# Side-chain changes in a minibinder against an ArsR family regulator

The target is an ArsR family transcriptional regulator from an unclassified Halorubrum.

Target sequence: MMGSDPDIETWIEHTSPFERVWSVIQPASEPRSANWVASEAVVAEETAQTHLDQLVEVGVLVADTDTDPITYTTDPIYQRFQTIRELLAEHDRDGLEQLKADLQAQISAWQAQYGVNSPAALREQATTEPDSEKTSSLRRTAADWELVEYRVTVVDQVLRNYDTYRSAVSP

Starting binder sequence: REPLVRLALRVLRRMRRRGDRDRAYRLALRIIYSIPRFRRHREEAARALERAYERDDPASYRRAERKIRRLAR

Backbone model:
């Protein structure tokens, strides 16, 4: 327990410092400093800072230089293009049309189930719910609904630009 | 990538044992995000892992295990 964790040692053996830095900042839910990243990735702070700055330079991360210390987050523009790339890798045009229809059906099902038109309206419903377990469930559903709405937007973008995007990702 | 999947599964089992659940959860998350797969698949495994951490019930652990195993493909 104290000192080294054998599972952490195995993780280090199978990864590079860069892979570890990327693995900790990628899922971070809030901006993080190089010091925090270094601790979680088991690298020197200077190593974490070098990799984080390189990721900012190539457009994967955004740095907030107005904070002290500087903090880093994933770039939402980068995340959107990664989603586009993944959609094209997993689907052709007909598959994307079907995916869009399925996602819209899920939204329609939530609208019917809760009698509301949006995740914001569902969150409002949760504020009047006296049962804390139901409140938590409604908030999780609203979050899932927001993610599905975002995914519909990206699928629609890919469909509108399908031939252009397909040409760009296929040799 | 298969060694990282096996490690993630071992850490998932460690999380199920009560002694160090938070540390095991955080390590499993880092391992999942170090596996070279599409971001969506890593995110699905991470959500299943989070659910297992929160609920601590057999069904949630089975779902997390399935999602992590799929990262080996």
């Amino acid at each position: 327990m104290m000192g080294s964790d054998p599972d952490i040692e195995t993780w280090i053996e199978h990864t590079s410092p860069f892979e570890r830095v990327w693995s900790v900042i990628q899922p971070a839910s809030e901006p993080r400093s190089a010091n925090w990243v270094a601790s979680e990735a088991v690298v020197a702070e200077e190593t974490a800072q070098t990799h984080l700055d390189q990721l900012v330079e190539v457009g994967v991360l955004v740095a907030d230089t107005d904070t002290d210390p500087i903090t880093y987050t994933t770039d939402p523009i980068y995340q959107r293009f990664q989603t586009i790339r993944e959609l094209l890798a997993e689907h052709d045009r007909d598959g994307l049309e079907q995916l869009k229809a399925d996602l819209q059906a899920q939204i329609s099902a939530w609208q019917a189930q809760y009698g509301v038109n949006s995740p914001a309206a569902l969150r409002e419903q949760a504020t009047t719910e006296p049962d804390s377990e139901k409140t938590s469930s409604l908030r999780r559903t609203a979050a899932d609904w927001e993610l599905v709405e975002y995914r519909v937007t990206v699928v629609d973008q890919v469909l509108r630009n399908y031939d252009t995007y397909r040409s760009a990702v296929s040799p | 990538r298969e060694p990282l999947v096996r490690l993630a599964l071992r850490v998932l089992r460690r999380m199920r044992r009560r002694g160090d659940r938070d540390r095991a959860y955080r390590l499993a998350l880092r391992i999942i995000y170090s596996i070279p797969r599409f971001r969506r698949h890593r995110e699905e495994a991470a959500r299943a892992l989070e659910r297992a951490y929160e609920r601590d019930d057999p069904a949630s652990y089975r779902r997390a295990e399935r999602k992590i195993r799929r990262l080996a493909r």

All structures and outcomes described here come from computation, and none has been measured experimentally.

## Step 1: R30Y and R39F

With R30Y and R39F, the binder is predicted to end up binding far worse. In the starting binder, R30 in helix 2 packs against target W11 and V24 and forms a salt bridge with E40. Binder R39 in helix 3 hydrogen-bonds to target T83 and the Q79 backbone. The variant has no reliable pose, so its contacts cannot be assessed, and the starting design is kept.

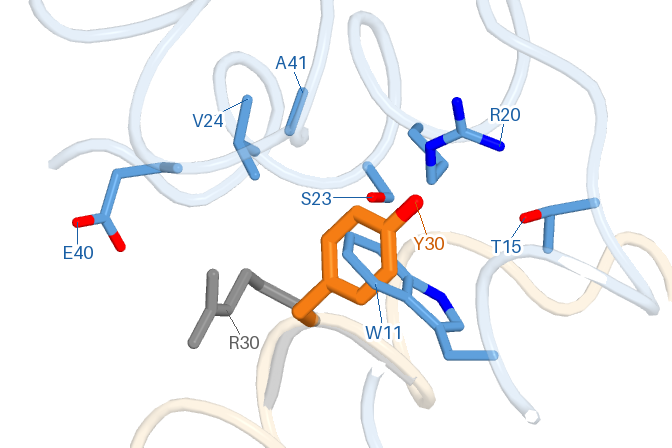
R30Y laid onto the earlier pose near target W11, V24 and E40, with the old side chain gray, the new one orange and target residues blue. These views use one predicted model apiece and draw its polar contacts as dashes; only those that persist from model to model count as bonds in the text.

## Step 2: L7F and R40Q

The L7F/R40Q variant is predicted to show weaker binding than the starting design. Binder Q40 removes a positive charge near target R151 and hydrogen-bonds to R151 and E90, which looks favorable. F7 keeps the leucine's contacts with target D7, T10 and W11, but binder P3 and L4 lose packing on target H14 and T15, respectively. The larger ring may displace helix 1, and both mutations are dropped.

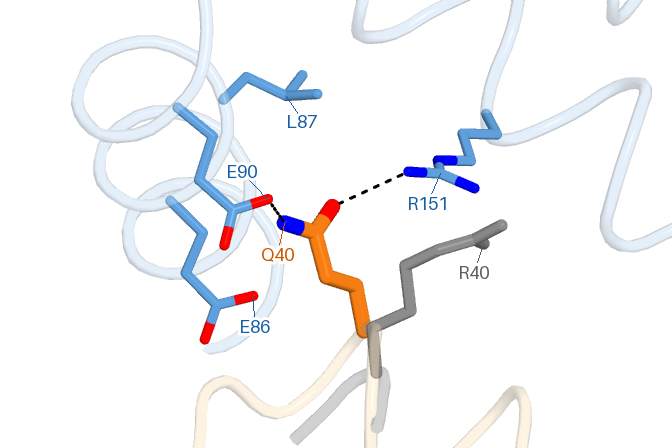
R40Q with target E86, L87, E90 and R151.

## Step 3: R39Y and R55D

For this binder, R39Y with R55D is predicted to help binding. Binder Y39 trades the arginine's hydrogen bonds to target Q79 and T83 for packing on Q26 and P27. Binder R55 had no steady contact, whereas D55 forms a salt bridge with target R140, as does neighboring binder E54. Ring packing and better charge matching may both contribute, and the pair is carried forward as the best design so far.

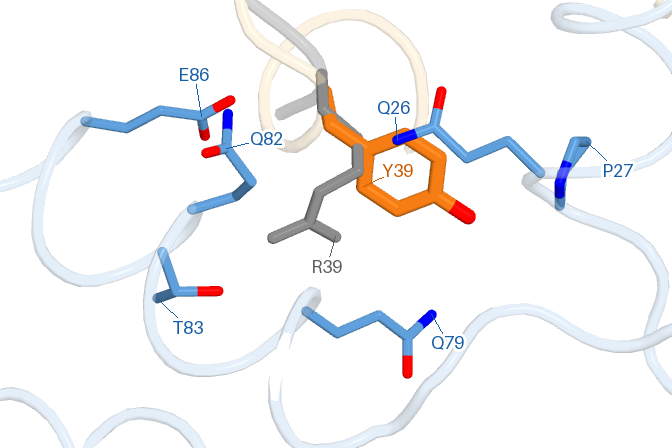
R39Y with target Q26, P27, Q79, T83 and E86.

## Step 4: R30H and Y33W

For the R30H/Y33W variant, predicted binding strength stays about level. Binder H30 loses the salt bridge to target E40 but hydrogen-bonds to it and still packs on W11 and V24. Binder W33 adds target Q26 to the tyrosine's contacts with S23 and P27. A positive charge at position 30 thus seems dispensable in this pairing, but neither mutation is adopted.

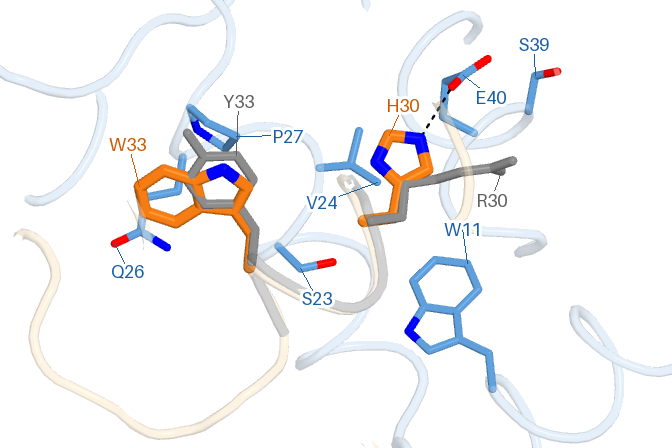
R30H and Y33W with target W11, S23, V24, Q26, P27 and E40.

## Step 5: L7F and R26K

The model suggests that L7F with R26K leaves affinity much lower than that of the best design so far. Binder K26 preserves the salt bridge to target E40, and F7 retains the leucine's partners. As in step 2, the start of helix 1 loses packing on target H14 and T15. This recurrence casts suspicion on F7, although it hardly explains so large a drop.

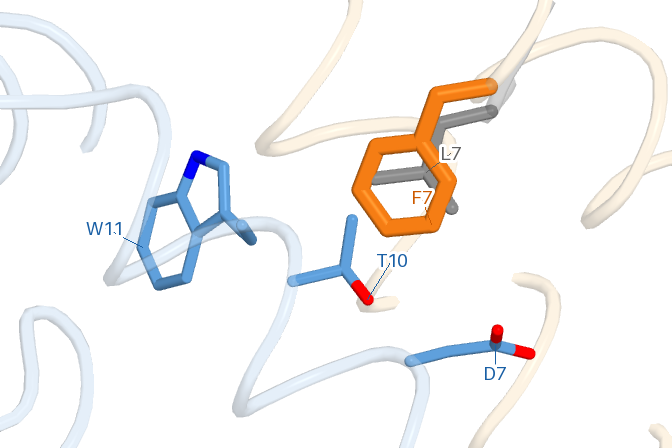
L7F with target D7, T10 and W11.

## Step 6: L27A and R30Q

As for L27A and R30Q, the binder is expected to bind far worse. Binder L27 packs on target D7 and I8, while alanine only grazes I8. Binder Q30 keeps target W11 but loses V24 and every interaction with E40. Helix 2 probably suffers from weakening two contacts a turn apart.

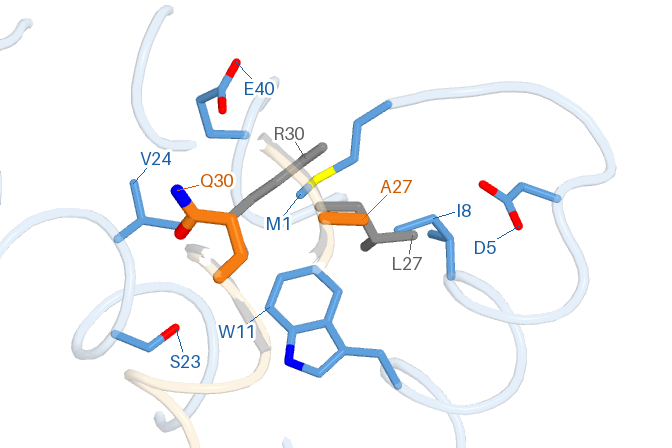
L27A and R30Q with target I8, W11, V24 and E40.

## Step 7: Y33Q and E43Q

The Y33Q/E43Q variant is expected to bind on par with the best design so far. Binder Q33 packs on target S23 and P27 as tyrosine did, suggesting that no ring is needed here. Binder position 43 merely exchanges a glancing contact with target L147 for one with P27. Neither mutation is kept.

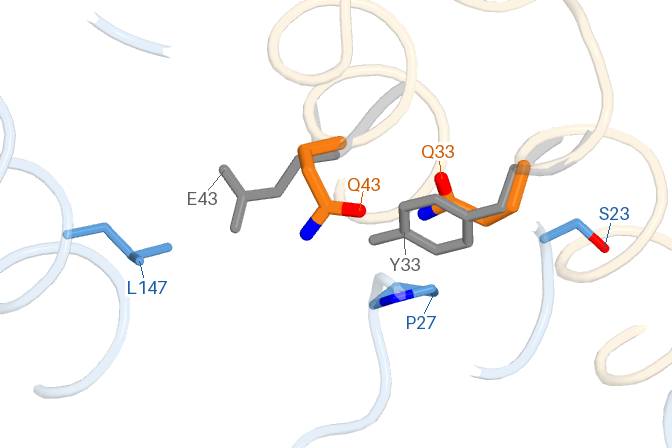
Y33Q and E43Q with target S23, P27 and L147.

## Step 8: Y39A and D55A

For this binder, Y39A with D55A is predicted to hinder binding. Binder A39 gives up packing on target Q26 and P27, and A55 loses the salt bridge to R140. Binder F38, in the loop before helix 3, also leaves target E86, A89 and E90. Truncating both residues introduced in step 3 may loosen this whole region.

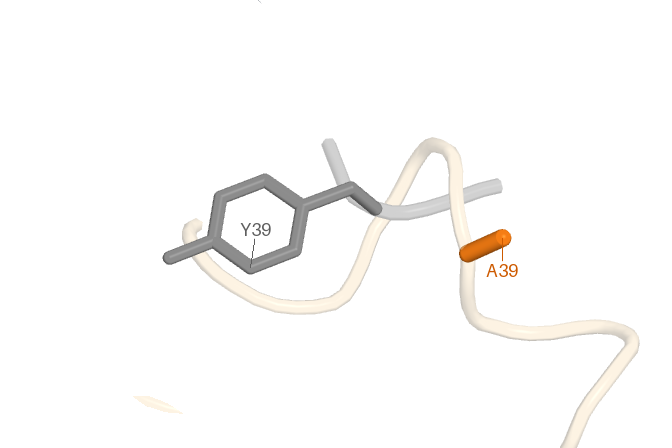
Y39A with the old binder laid onto the new pose and no target residue close enough to be drawn.

## Step 9: R10K and R42S

For the R10K/R42S variant, computed binding strength falls. Binder K10 maintains the salt bridge to target D7, and S42 loses only a marginal contact with Q26. These local changes explain little. The cost may lie farther away, where binder R30 stops packing on target E40 and D55 loses its salt bridge to R140.

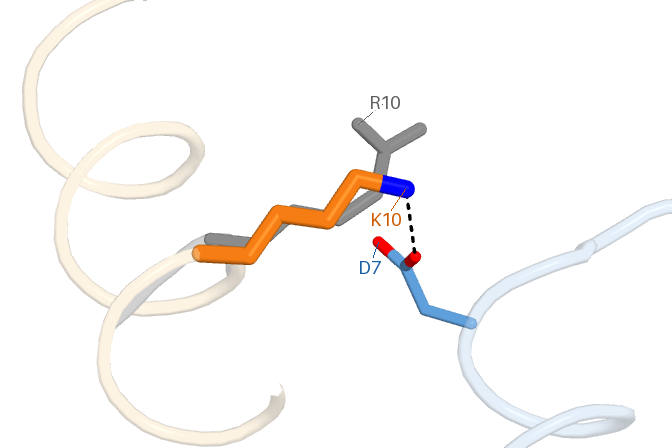
R10K with target D7.

## Step 10: F38L and Y39E

The model suggests that F38L with Y39E lowers affinity. Binder F38 lies against target E86, A89 and E90, whereas the smaller leucine only brushes the two glutamates. Binder E39 loses packing on target Q26 and P27 and places a negative charge beside E86. Lost packing and repulsion are both plausible causes.

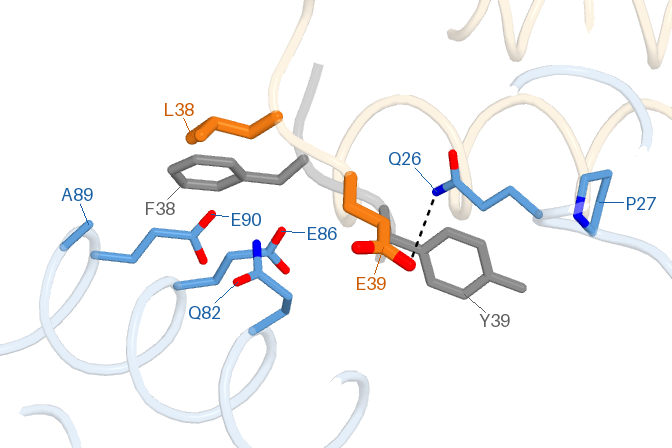
F38L and Y39E with target Q26, P27, E86, A89 and E90.

## Step 11: Y39V and R40Y

With Y39V and R40Y, the binder is expected to bind about as well as before. Binder V39 packs on target E86 instead of Q26 and P27, and Y40 packs on R151 without the arginine's like charge. New salt bridges join binder R37 to target E90 and binder E44 to R151. Gains and losses may cancel, and the pair is not retained.

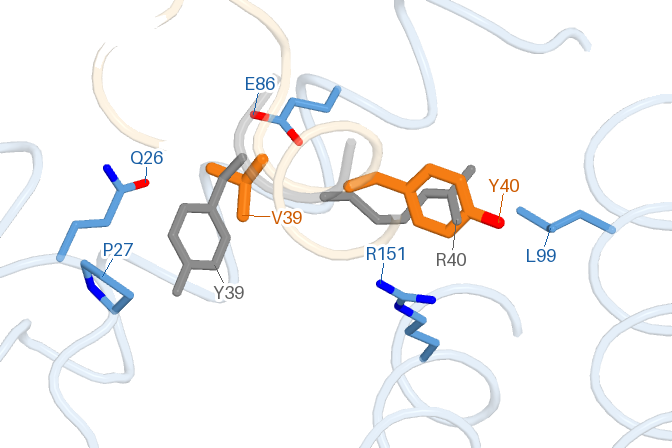
Y39V and R40Y with target Q26, P27, E86, L99 and R151.

## Step 12: S34P and R40I

The S34P/R40I variant is predicted to show far weaker binding than the best design so far. Binder S34 in helix 2 hydrogen-bonds to target W11; proline cannot do so, packs on S23 instead and may distort the helix. Binder I40 loses the backbone hydrogen bond to target E86 and the packing on R151. Either mutation could be costly.

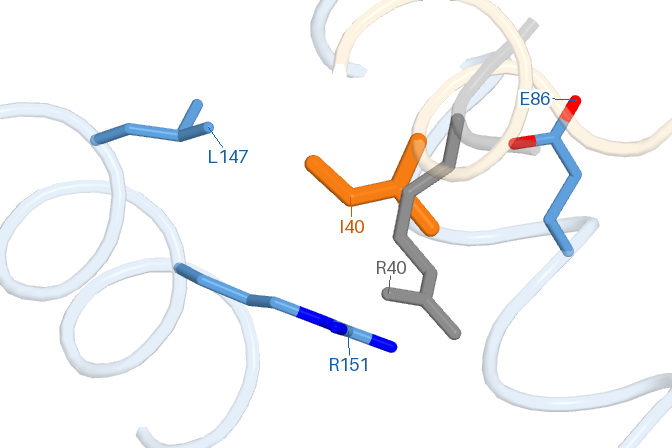
R40I with target E86, L147 and R151.

## Step 13: P3A and R30Y

For this binder, P3A with R30Y is predicted to hinder binding severely. The mutations replace binder residues that pack on target H14 and on W11, V24 and E40, and no dependable pose emerges. R30Y is shared with step 1, so tyrosine may be too bulky for a site that accepts histidine, though it is never tested alone.

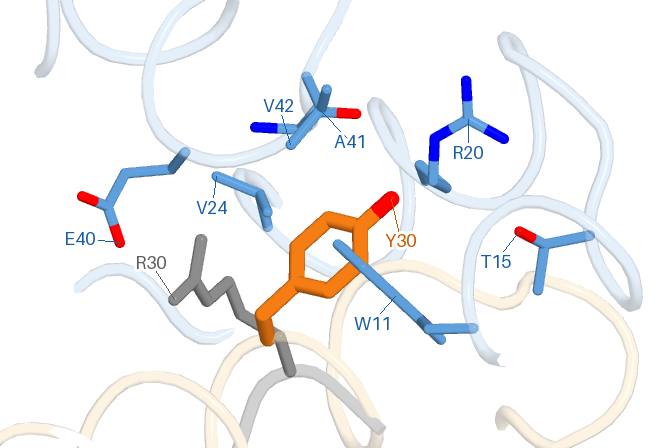
R30Y laid onto the earlier pose near target W11, V24 and E40.

## Step 14: L7F and R26W

For the L7F/R26W variant, predicted binding strength drops sharply. Binder F7 now packs on target T10 and H14, abandoning D7 and W11. Binder W26 replaces the salt bridge to target E40 with a hydrogen bond and packing on P27, W36 and E40. These added contacts apparently do not compensate, and L7F again accompanies a decline.

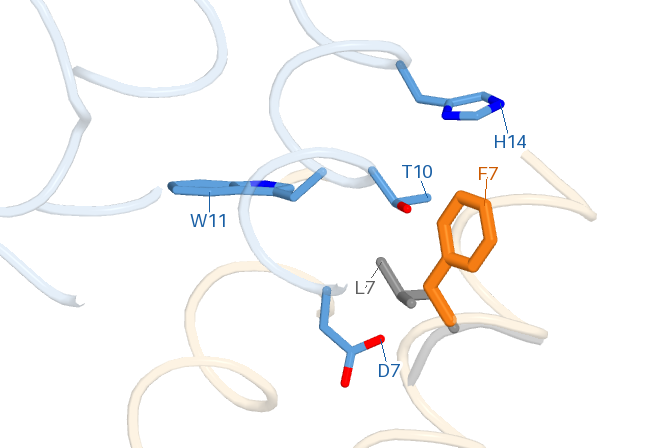
L7F with target D7, T10, W11 and H14.

## Step 15: R10M and R40I

The model suggests that R10M with R40I leaves affinity lower than before. Binder M10 cannot form the salt bridge to target D7, and I40 has no lasting contact. The pose shifts, and binder F38 loses target E86, A89 and E90. Together with step 12, this hints that isoleucine fits position 40 poorly.

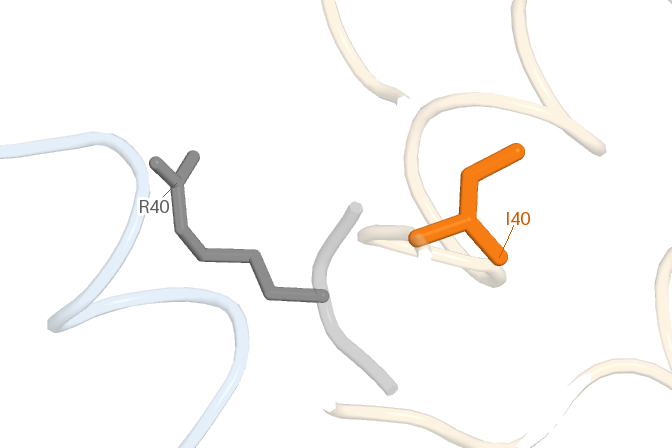
R40I with the old binder laid onto the new pose and no target residue close enough to be drawn.

## Step 16: R23Y and S34D

As for R23Y and S34D, the binder is predicted to end up binding far worse. Binder R23 only skims target D5, while S34 hydrogen-bonds to W11. Without a trustworthy pose, the cause remains uncertain. Both replacements of S34 accompany large losses, however, suggesting that its small hydroxyl side chain matters.

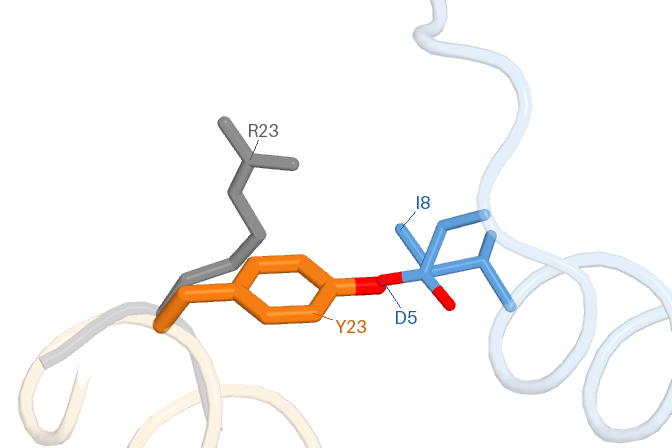
R23Y laid onto the earlier pose near target D5 and I8.

## Step 17: R40W and E44D

The R40W/E44D variant is predicted to show stronger binding than the best design so far. Binder W40 keeps the arginine's contacts with target E86 and R151 and also packs on T83, L87, L99 and L103. Binder E44 had no steady partner, whereas D44 forms a salt bridge with target R151. Filling a largely hydrophobic pocket and replacing repulsion with attraction probably both help, and both mutations are kept.

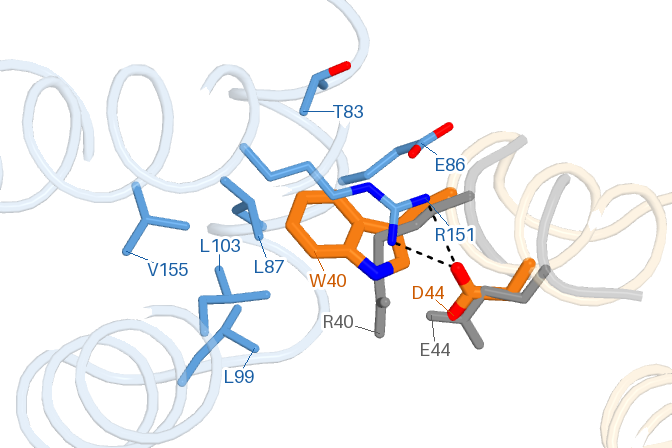
R40W and E44D with target T83, E86, L87, L99, L103 and R151.

## Final design

The best design overall carries R39Y, R40W, E44D and R55D. It has a confidently modelled interface and is predicted to bind far better than the starting design.

Final binder sequence: REPLVRLALRVLRRMRRRGDRDRAYRLALRIIYSIPRFYWHREDAARALERAYEDDDPASYRRAERKIRRLAR

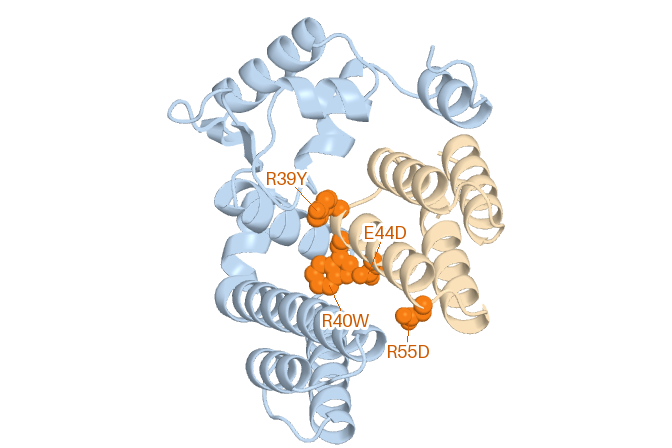
The final complex, with the target pale blue, the binder pale orange and side chains that differ from the start as orange spheres.

## What the predictions favor

Because mutations come in pairs, single-position preferences are inferences. Around target W11, the predictions favor retaining binder L7, L27, I31 and the hydrogen-bonding S34. Position 30 suits arginine or histidine, which both pack on target V24 and engage E40. Arginines at binder positions 10, 14 and 26 complement target D5, D7 and E40.

In the loop and helix 3, the predictions favor large rings: binder F38 against target E86, A89 and E90, Y39 against Q26 and P27, and W40 against L87, L99 and L103. Position 39 also tolerates valine alongside Y40, and position 33 accepts several side chains. Acidic residues at binder positions 43, 44 and 54 complement target R151 and R140. D55 may assist, although its own salt bridge is absent from the final model.

The substitutions to avoid, on these predictions, are phenylalanine at binder position 7, tyrosine at 30, proline or aspartate at 34 and isoleucine at 40. Shrinking binder L27 or F38, or placing a negative charge beside target E86, also appears unfavorable.